User: A phenylalanine sits on a helix at this site on a gammaproteobacterial thiol-disulfide oxidoreductase. How does this minibinder meet it?

Target: MESRNIVIFDGVCNLCNNTVNFIIKRDPKQIFCFTPMQSQAAKDLISRYSLVNGYRDTFFLIKLGKCYTRSDAALEICKDLPAL

Starting binder: NKKKKKVKKLIKLLKKIAKDKKFKKKLIKKTGNPNAVKIFEELLDQFENFLDNEEKVSDSELDSIEDMLVHIVKSVLEDDDEEMLNAMDKVIAQ

Predicted starting complex, target first:
């Protein structure tokens, strides 16, 4: 079974890259996979899961077939980050 | 930049809110993660460092930081902590 926690982000946004790096540093078990929204992988995920056309939002989490945006994504990510 | 200074004030206030025992308990309950307070404090520090070190921070980036932090705090507190919510709203209104 592939990873079920995929973060889609705007790869040309400095703040978005800063936020992705924040998560990566705290995810040593690599629970989260990251793909920029400009990639073919992101386009395939959007098509596969029939996600809302949300490129106006710059940060998404796909978890168990559900899409979370912005602060909802942040809170959901925090649920899965290691306690230490 | 007035908006940048406002967002920095918001971060400073939220560092104080993150120390509040009621907020800590609610954040841990909301996330189910006993490390959530430390993660939130580190996020605040990272956004502050981003604002200090990045020469050109757009208004859109400033709005994004503000919106994310405000929504996190409001989701955690819900409507139970009028004093902390009012303090946050005052900073935002500047």
């Amino acid at each position: 079974m592939e990873s079920r926690n995929i973060v889609i982000f705007d790869g040309v946004c400095n703040l978005c890259n800063n936020t992705v790096n924040f998560i990566i540093k705290r995810d040593p078990k690599q629970i989260f996979c990251f793909t920029p929204m400009q990639s073919q992988a992101a386009k395939d995920l959007i098509s596969r899961y029939s996600l809302v056309n949300g490129y106006r939002d710059t940060f998404f989490l796909i978890k168990l077939g559900k899409c979370y945006t912005r602060s909802d994504a942040a809170l959901e990510i925090c649920k899965d980050l290691p306690a230490l | 930049n007035k908006k940048k200074k406002k967002v920095k004030k918001l971060i400073k206030l939220l560092k104080k809110i993150a120390k509040d025992k009621k907020f800590k308990k609610k954040l841990i309950k909301k996330t189910g993660n006993p490390n959530a307070v430390k993660i939130f404090e580190e996020l605040l520090d990272q956004f502050e460092n981003f604002l200090d070190n990045e020469e050109k921070v757009s208004d859109s980036e400033l709005d994004s930081i503000e919106d994310m932090l405000v929504h996190i705090v409001k989701s955690v507190l819900e409507d139970d902590d009028e004093e902390m919510l009012n303090a946050m709203d005052k900073v935002i209104a500047q």

Expert: That is target F22, surrounded by binder I39, E42, L43 and Q46. The binder also covers target L15 and reaches the stretch from S71 to L84. All structures and binding effects here are computed, so they are plausible estimates rather than measurements.

User: Binder S75, on helix 4, only grazes target L75. What does S75->K do?

Expert: The modelled interaction gets stronger, making this the running best. Lysine hydrogen-bonds to target S71, forms a salt bridge with D72 and lies against L75. Its length and charge probably both help.

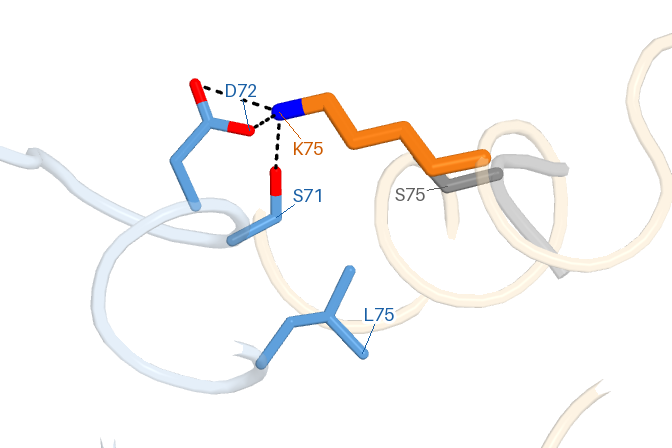
S75->K beside target S71, D72 and L75, with the old side chain gray, the new orange and the target blue. Each close-up shows one of several predicted models, with close polar atoms joined by dashes; the discussion ignores those that don't recur across predictions.

User: Nearby, binder I72 touches target S71. What about I72->L?

Expert: This strengthens the modelled interaction and is kept. Leucine meets target L75, as does binder K30. Branching farther from the backbone may suit that hydrophobic neighbor.

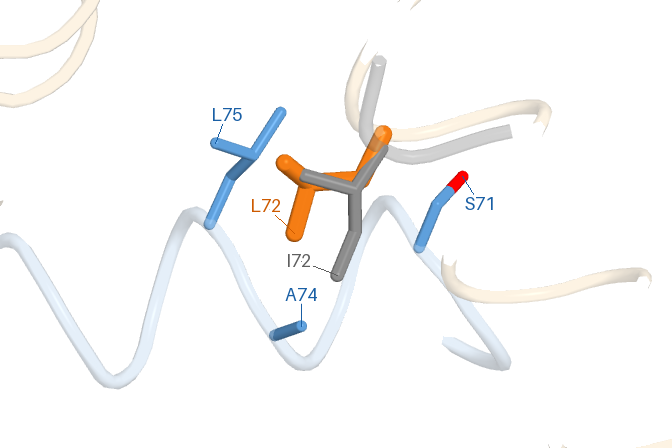
I72->L with target S71, A74 and L75.

User: Binder E82, on helix 5, makes no lasting target contact. And E82->P?

Expert: The modelled interaction is essentially unchanged, so the running best stands. Proline is also away from the target.

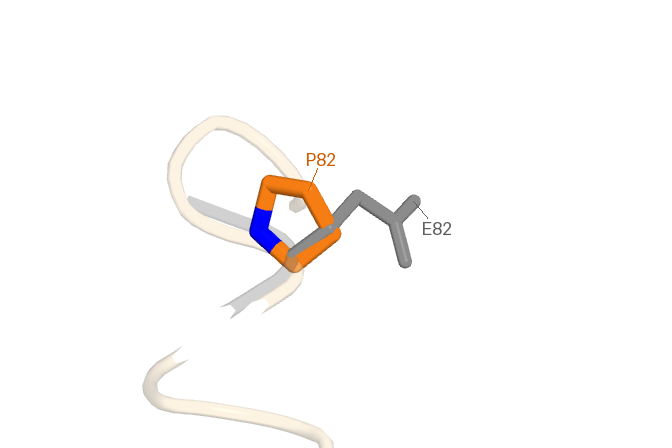
E82->P, with no target residue close enough to draw.

User: A trial combines Q46->M, M68->L, H71->E and I92->V. Binder Q46 hydrogen-bonds to target N18 and touches F22; M68 contacts target R70, S71 and A74; H71 grazes target S71; I92 is off the interface.

Expert: Together they give a stronger modelled interaction, and all carry forward. Methionine lies across target N18, T19 and F22, while leucine retains R70 and S71. Glutamate pairs with target R70 and hydrogen-bonds to S71; valine stays uninvolved. The new charge pair and packing may explain the gain, but no mutation is isolated.

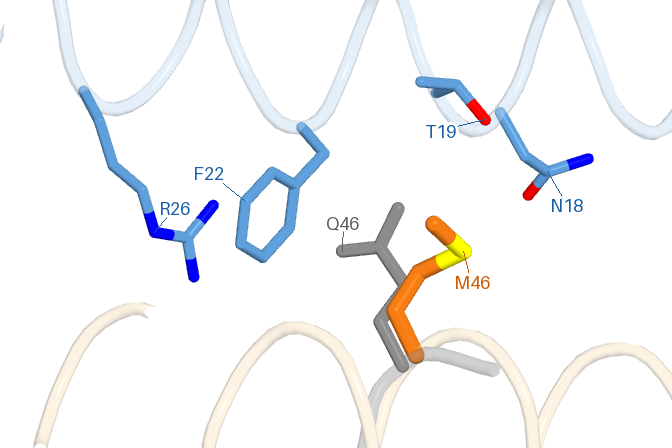
Q46->M among target N18, T19, F22 and R26.

User: What about I39->V, E42->Q, E54->S and L68->V? Binder I39 touches target F22 and L81, E42 touches F22 and pairs with R26, E54 brushes N14, and L68 meets R70 and S71.

Expert: The modelled interaction weakens, and the set is dropped. Binder V39 leaves target F22 for C78 and A83, keeping L81. Glutamine hydrogen-bonds to target R26 without a salt bridge, serine makes no lasting contact, and binder V68 loses target S71. Lost charge pairing or packing could be responsible.

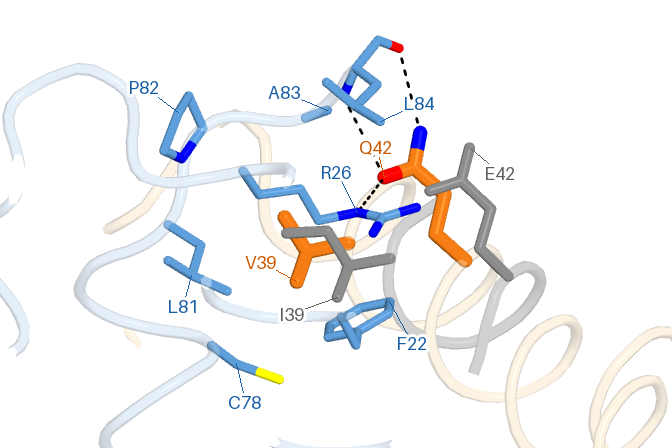
I39->V and E42->Q near target F22, R26, L81 and L84.

User: And E42->R alone, replacing target R26's salt-bridge partner?

Expert: That gives a weaker modelled interaction, so glutamate stays. Arginine still touches target F22 and R26, but probably turns attraction into repulsion.

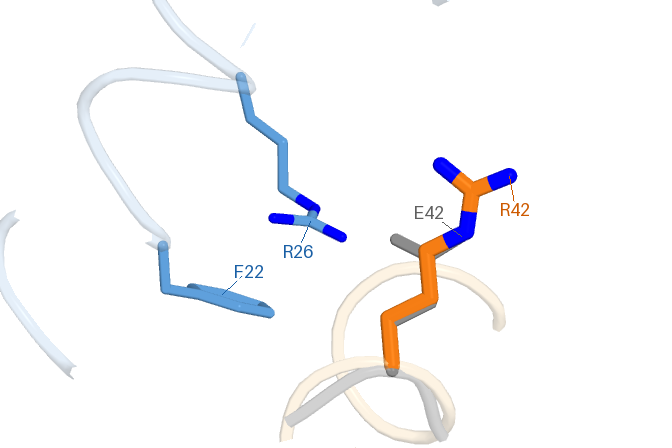
E42->R beside target F22 and R26.

User: Consider L43->S, F50->M, E61->Q and E71->K. Binder L43 touches target F22, F50 covers N14 and L15, E61 hydrogen-bonds to L15's backbone, and E71 engages R70 and S71.

Expert: The modelled interaction is weaker, and none is kept. Serine and methionine retain their predecessors' partners, glutamine loses the backbone bond, and lysine puts positive charge beside target R70. Repulsion is a plausible cause, though reduced hydrophobic bulk may contribute.

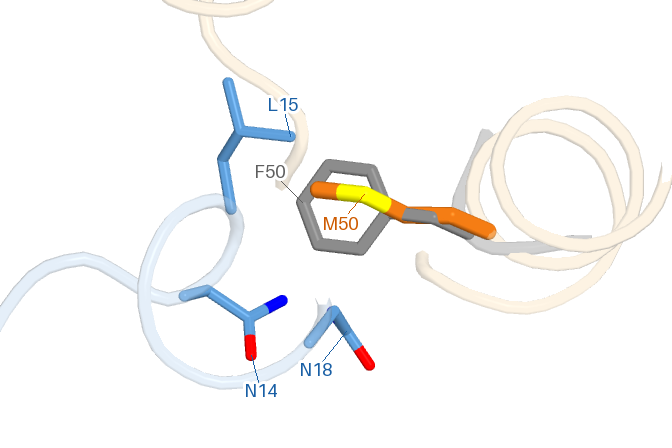
F50->M with target N14, L15 and N18.

User: Binder K75 engages target S71, D72 and L75. Does K75->R matter?

Expert: The modelled interaction holds level, and lysine remains. Arginine preserves the hydrogen bond, salt bridge and contact with target L75, suggesting that either long, positive side chain serves.

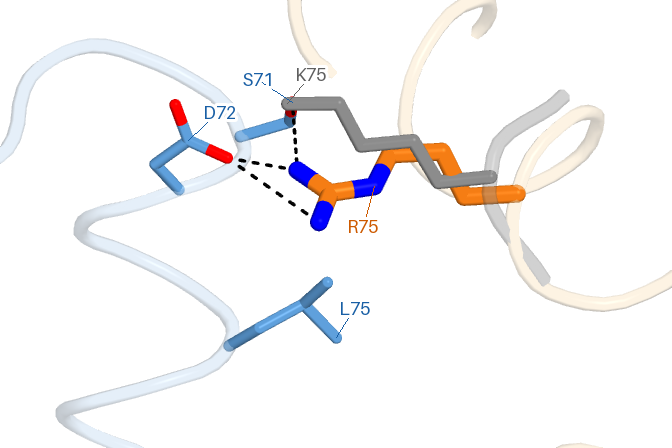
K75->R facing target S71, D72 and L75.

User: What happens with I39->H, where isoleucine rests against target F22 and L81?

Expert: It weakens the modelled interaction and is discarded. Histidine touches target L81 and L84 and hydrogen-bonds to P82's backbone, but leaves F22. The polar bond apparently cannot replace hydrophobic contact with that ring.

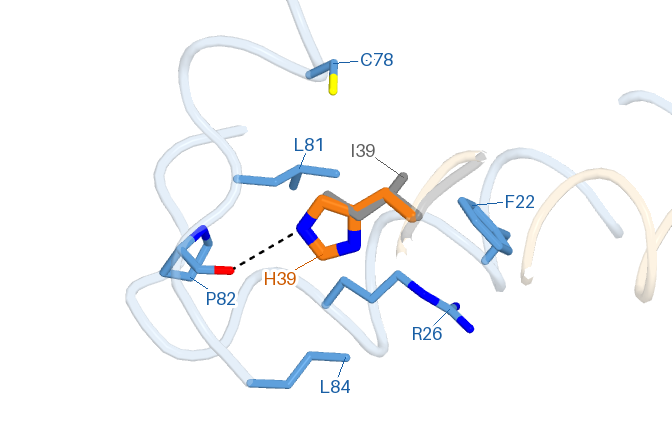
I39->H near target F22, L81, P82 and L84.

User: Take I39->V, E42->G, E54->Q and K75->G. In order, the old residues meet target F22 and L81; F22 and R26; N14, faintly; and S71, D72 and L75.

Expert: The modelled interaction becomes far weaker, so the running best stands. Valine contacts target F22, C78 and L81, and glutamine skims N14 and N18. The glycines give up the salt bridges to target R26 and D72 and may destabilize their helices, though individual effects cannot be separated.

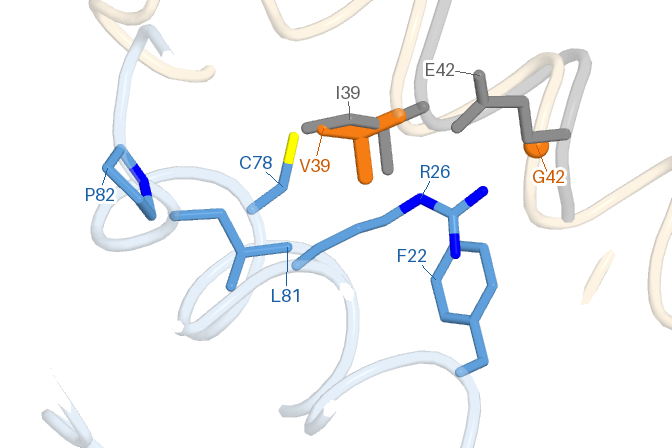
I39->V and E42->G with target F22, R26, C78 and L81.

User: How about E42->D, M46->F, E61->Q and L72->I? Binder E42 pairs with target R26, M46 spans N18, T19 and F22, E61 bonds to L15's backbone, and L72 touches S71 and L75.

Expert: A weaker modelled interaction rules this set out. Aspartate keeps the salt bridge, phenylalanine adds target L15, glutamine bonds to N14 instead, and isoleucine loses L75. Undoing the earlier gain at binder position 72 likely contributes.

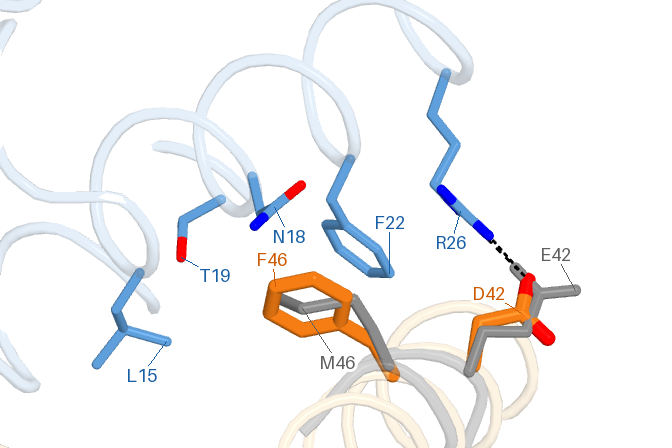
M46->F and E42->D by target L15, N18, F22 and R26.

User: What of E61->S alone, given glutamate's bond to the backbone of target L15?

Expert: Little changes in the modelled interaction, and glutamate is retained. Serine touches target L15 without that bond, which therefore seems dispensable.

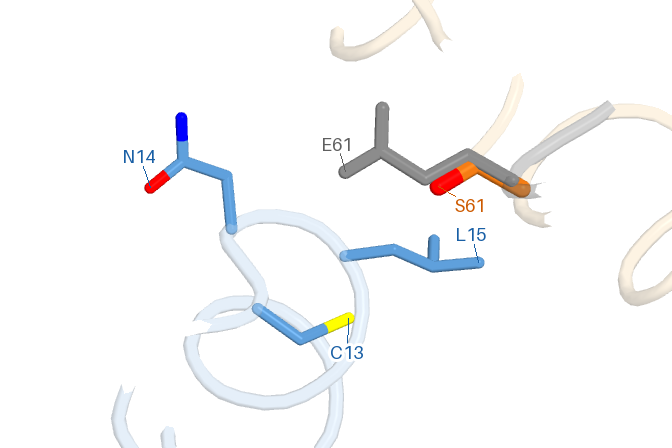
E61->S beside target C13, N14 and L15.

User: Another trial has M46->F, F50->Y, L68->F and E71->H. Binder M46 covers target N18, T19 and F22, F50 covers N14 and L15, and both L68 and E71 meet R70 and S71.

Expert: The modelled interaction gets weaker, so these are left behind. Binder F46 keeps the same partners, tyrosine adds hydrogen bonds to target N14 and L15, and binder F68 adds target A74. Histidine loses the salt bridge to target R70. That loss, or crowding by the rings, may outweigh the additions.

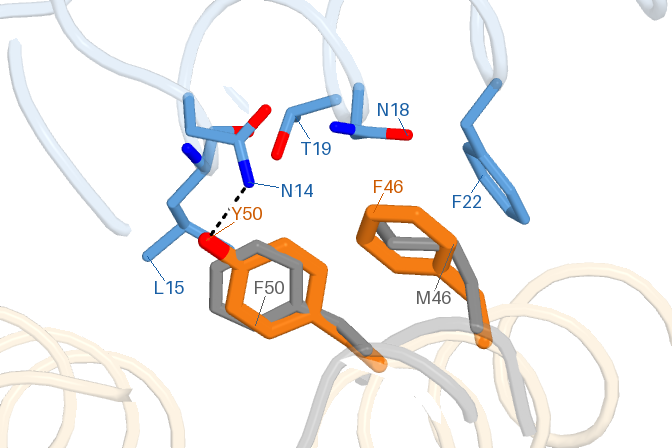
F50->Y and M46->F along target N14, L15, N18 and F22.

User: Binder E48, on helix 3, has no regular target partner. What does E48->D do?

Expert: It leaves the modelled interaction about the same and is not adopted. Aspartate finds no partner either.

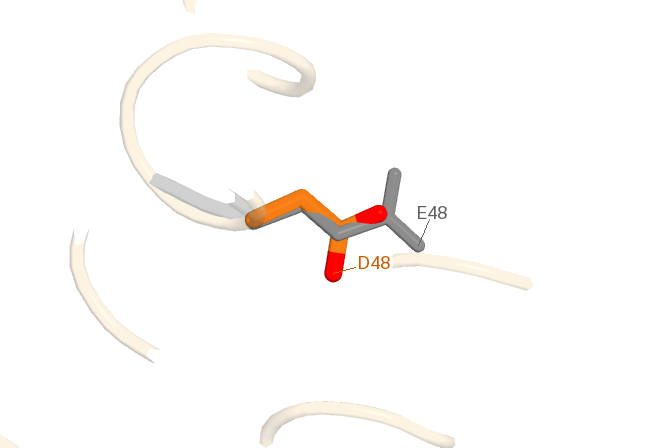
E48->D, with no target residue within drawing range.

User: And L68->K, where leucine lies against target R70 and S71?

Expert: The modelled interaction weakens, so leucine stays. Lysine settles on no target residue, and binder E61 and K75 lose hydrogen bonds. A positive charge probably fits poorly beside target R70.

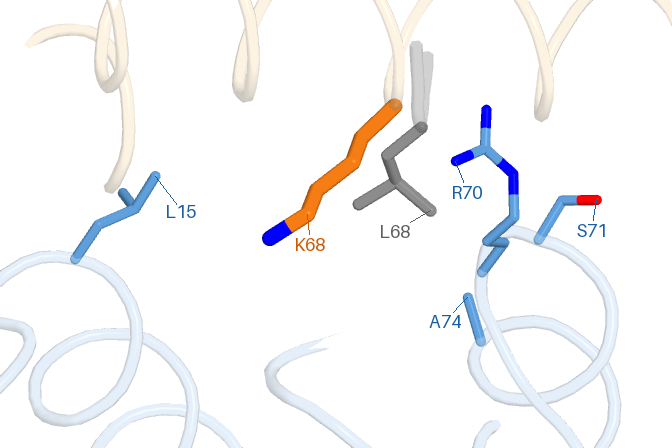
L68->K near target L15, R70, S71 and A74.

User: Binder N33, in a loop, hydrogen-bonds to the backbone of target C78 and L81. What about N33->I?

Expert: The result is a far weaker modelled interaction, and asparagine is kept. Isoleucine touches target C78, but its side chain cannot form those bonds, which likely anchor the loop.

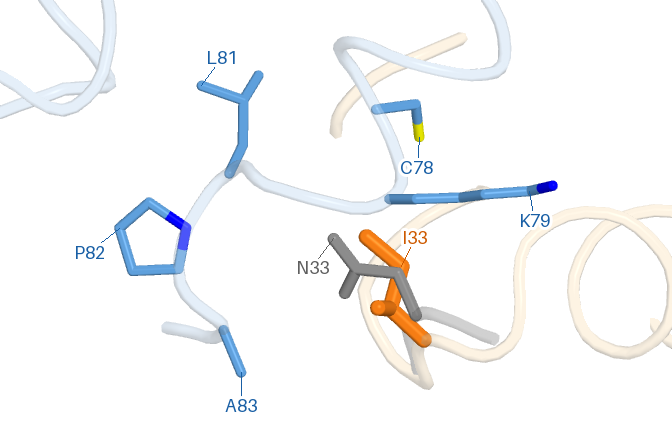
N33->I beside target C78, K79 and L81.

User: Does N33->Y differ, replacing the same backbone-bonding asparagine?

Expert: Against the running best, the modelled interaction is again far weaker, so tyrosine is dropped. It contacts target C78, P82 and A83 and bonds to P82's backbone. The original bonding geometry seems to matter more than added surface.

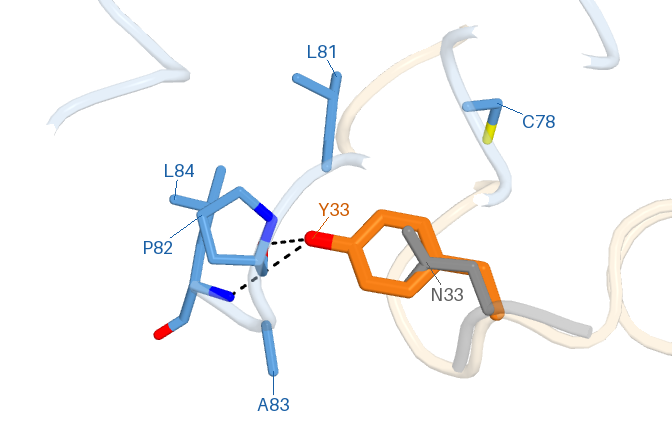
N33->Y with target C78, L81, P82 and A83.

User: Which design comes out best overall?

Expert: The one carrying Q46->M, M68->L, H71->E, I72->L, S75->K and I92->V. Its modelled interaction is far stronger than the starting design's, and its interface is confidently predicted.

Final binder: NKKKKKVKKLIKLLKKIAKDKKFKKKLIKKTGNPNAVKIFEELLDMFENFLDNEEKVSDSELDSIEDLLVELVKKVLEDDDEEMLNAMDKVVAQ

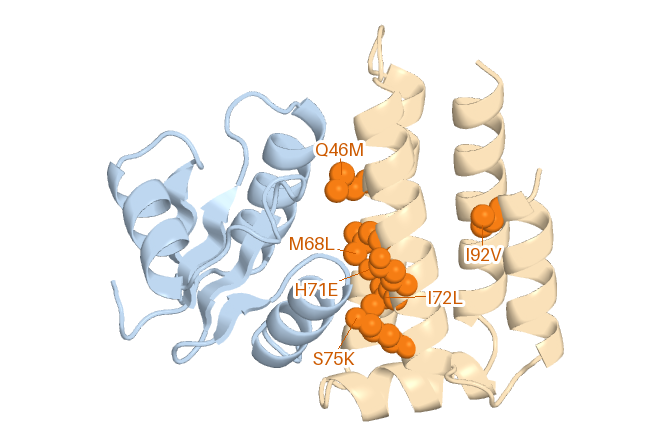
The final complex, with the target pale blue, the binder pale orange and mutated side chains as orange spheres.

User: What does this target want from a binder?

Expert: The predictions favor hydrophobic cover for target F22 from binder I39, L43 and M46, and for target L15 from binder F47, F50 and I65, though of these only I39 is tested alone. They also favor leucines at binder positions 68 and 72, against target R70, S71 and L75.

Around that packing, they favor binder N33 bonding to the target backbone, plus complementary charges: glutamates at 42 and 71 facing target R26 and R70, and lysine or arginine at 75 facing target D72. They disfavor positive charges beside the target's arginines, histidine at 39, sets of mutations that strip away salt bridges, and bulky or hydrophobic replacements for binder N33.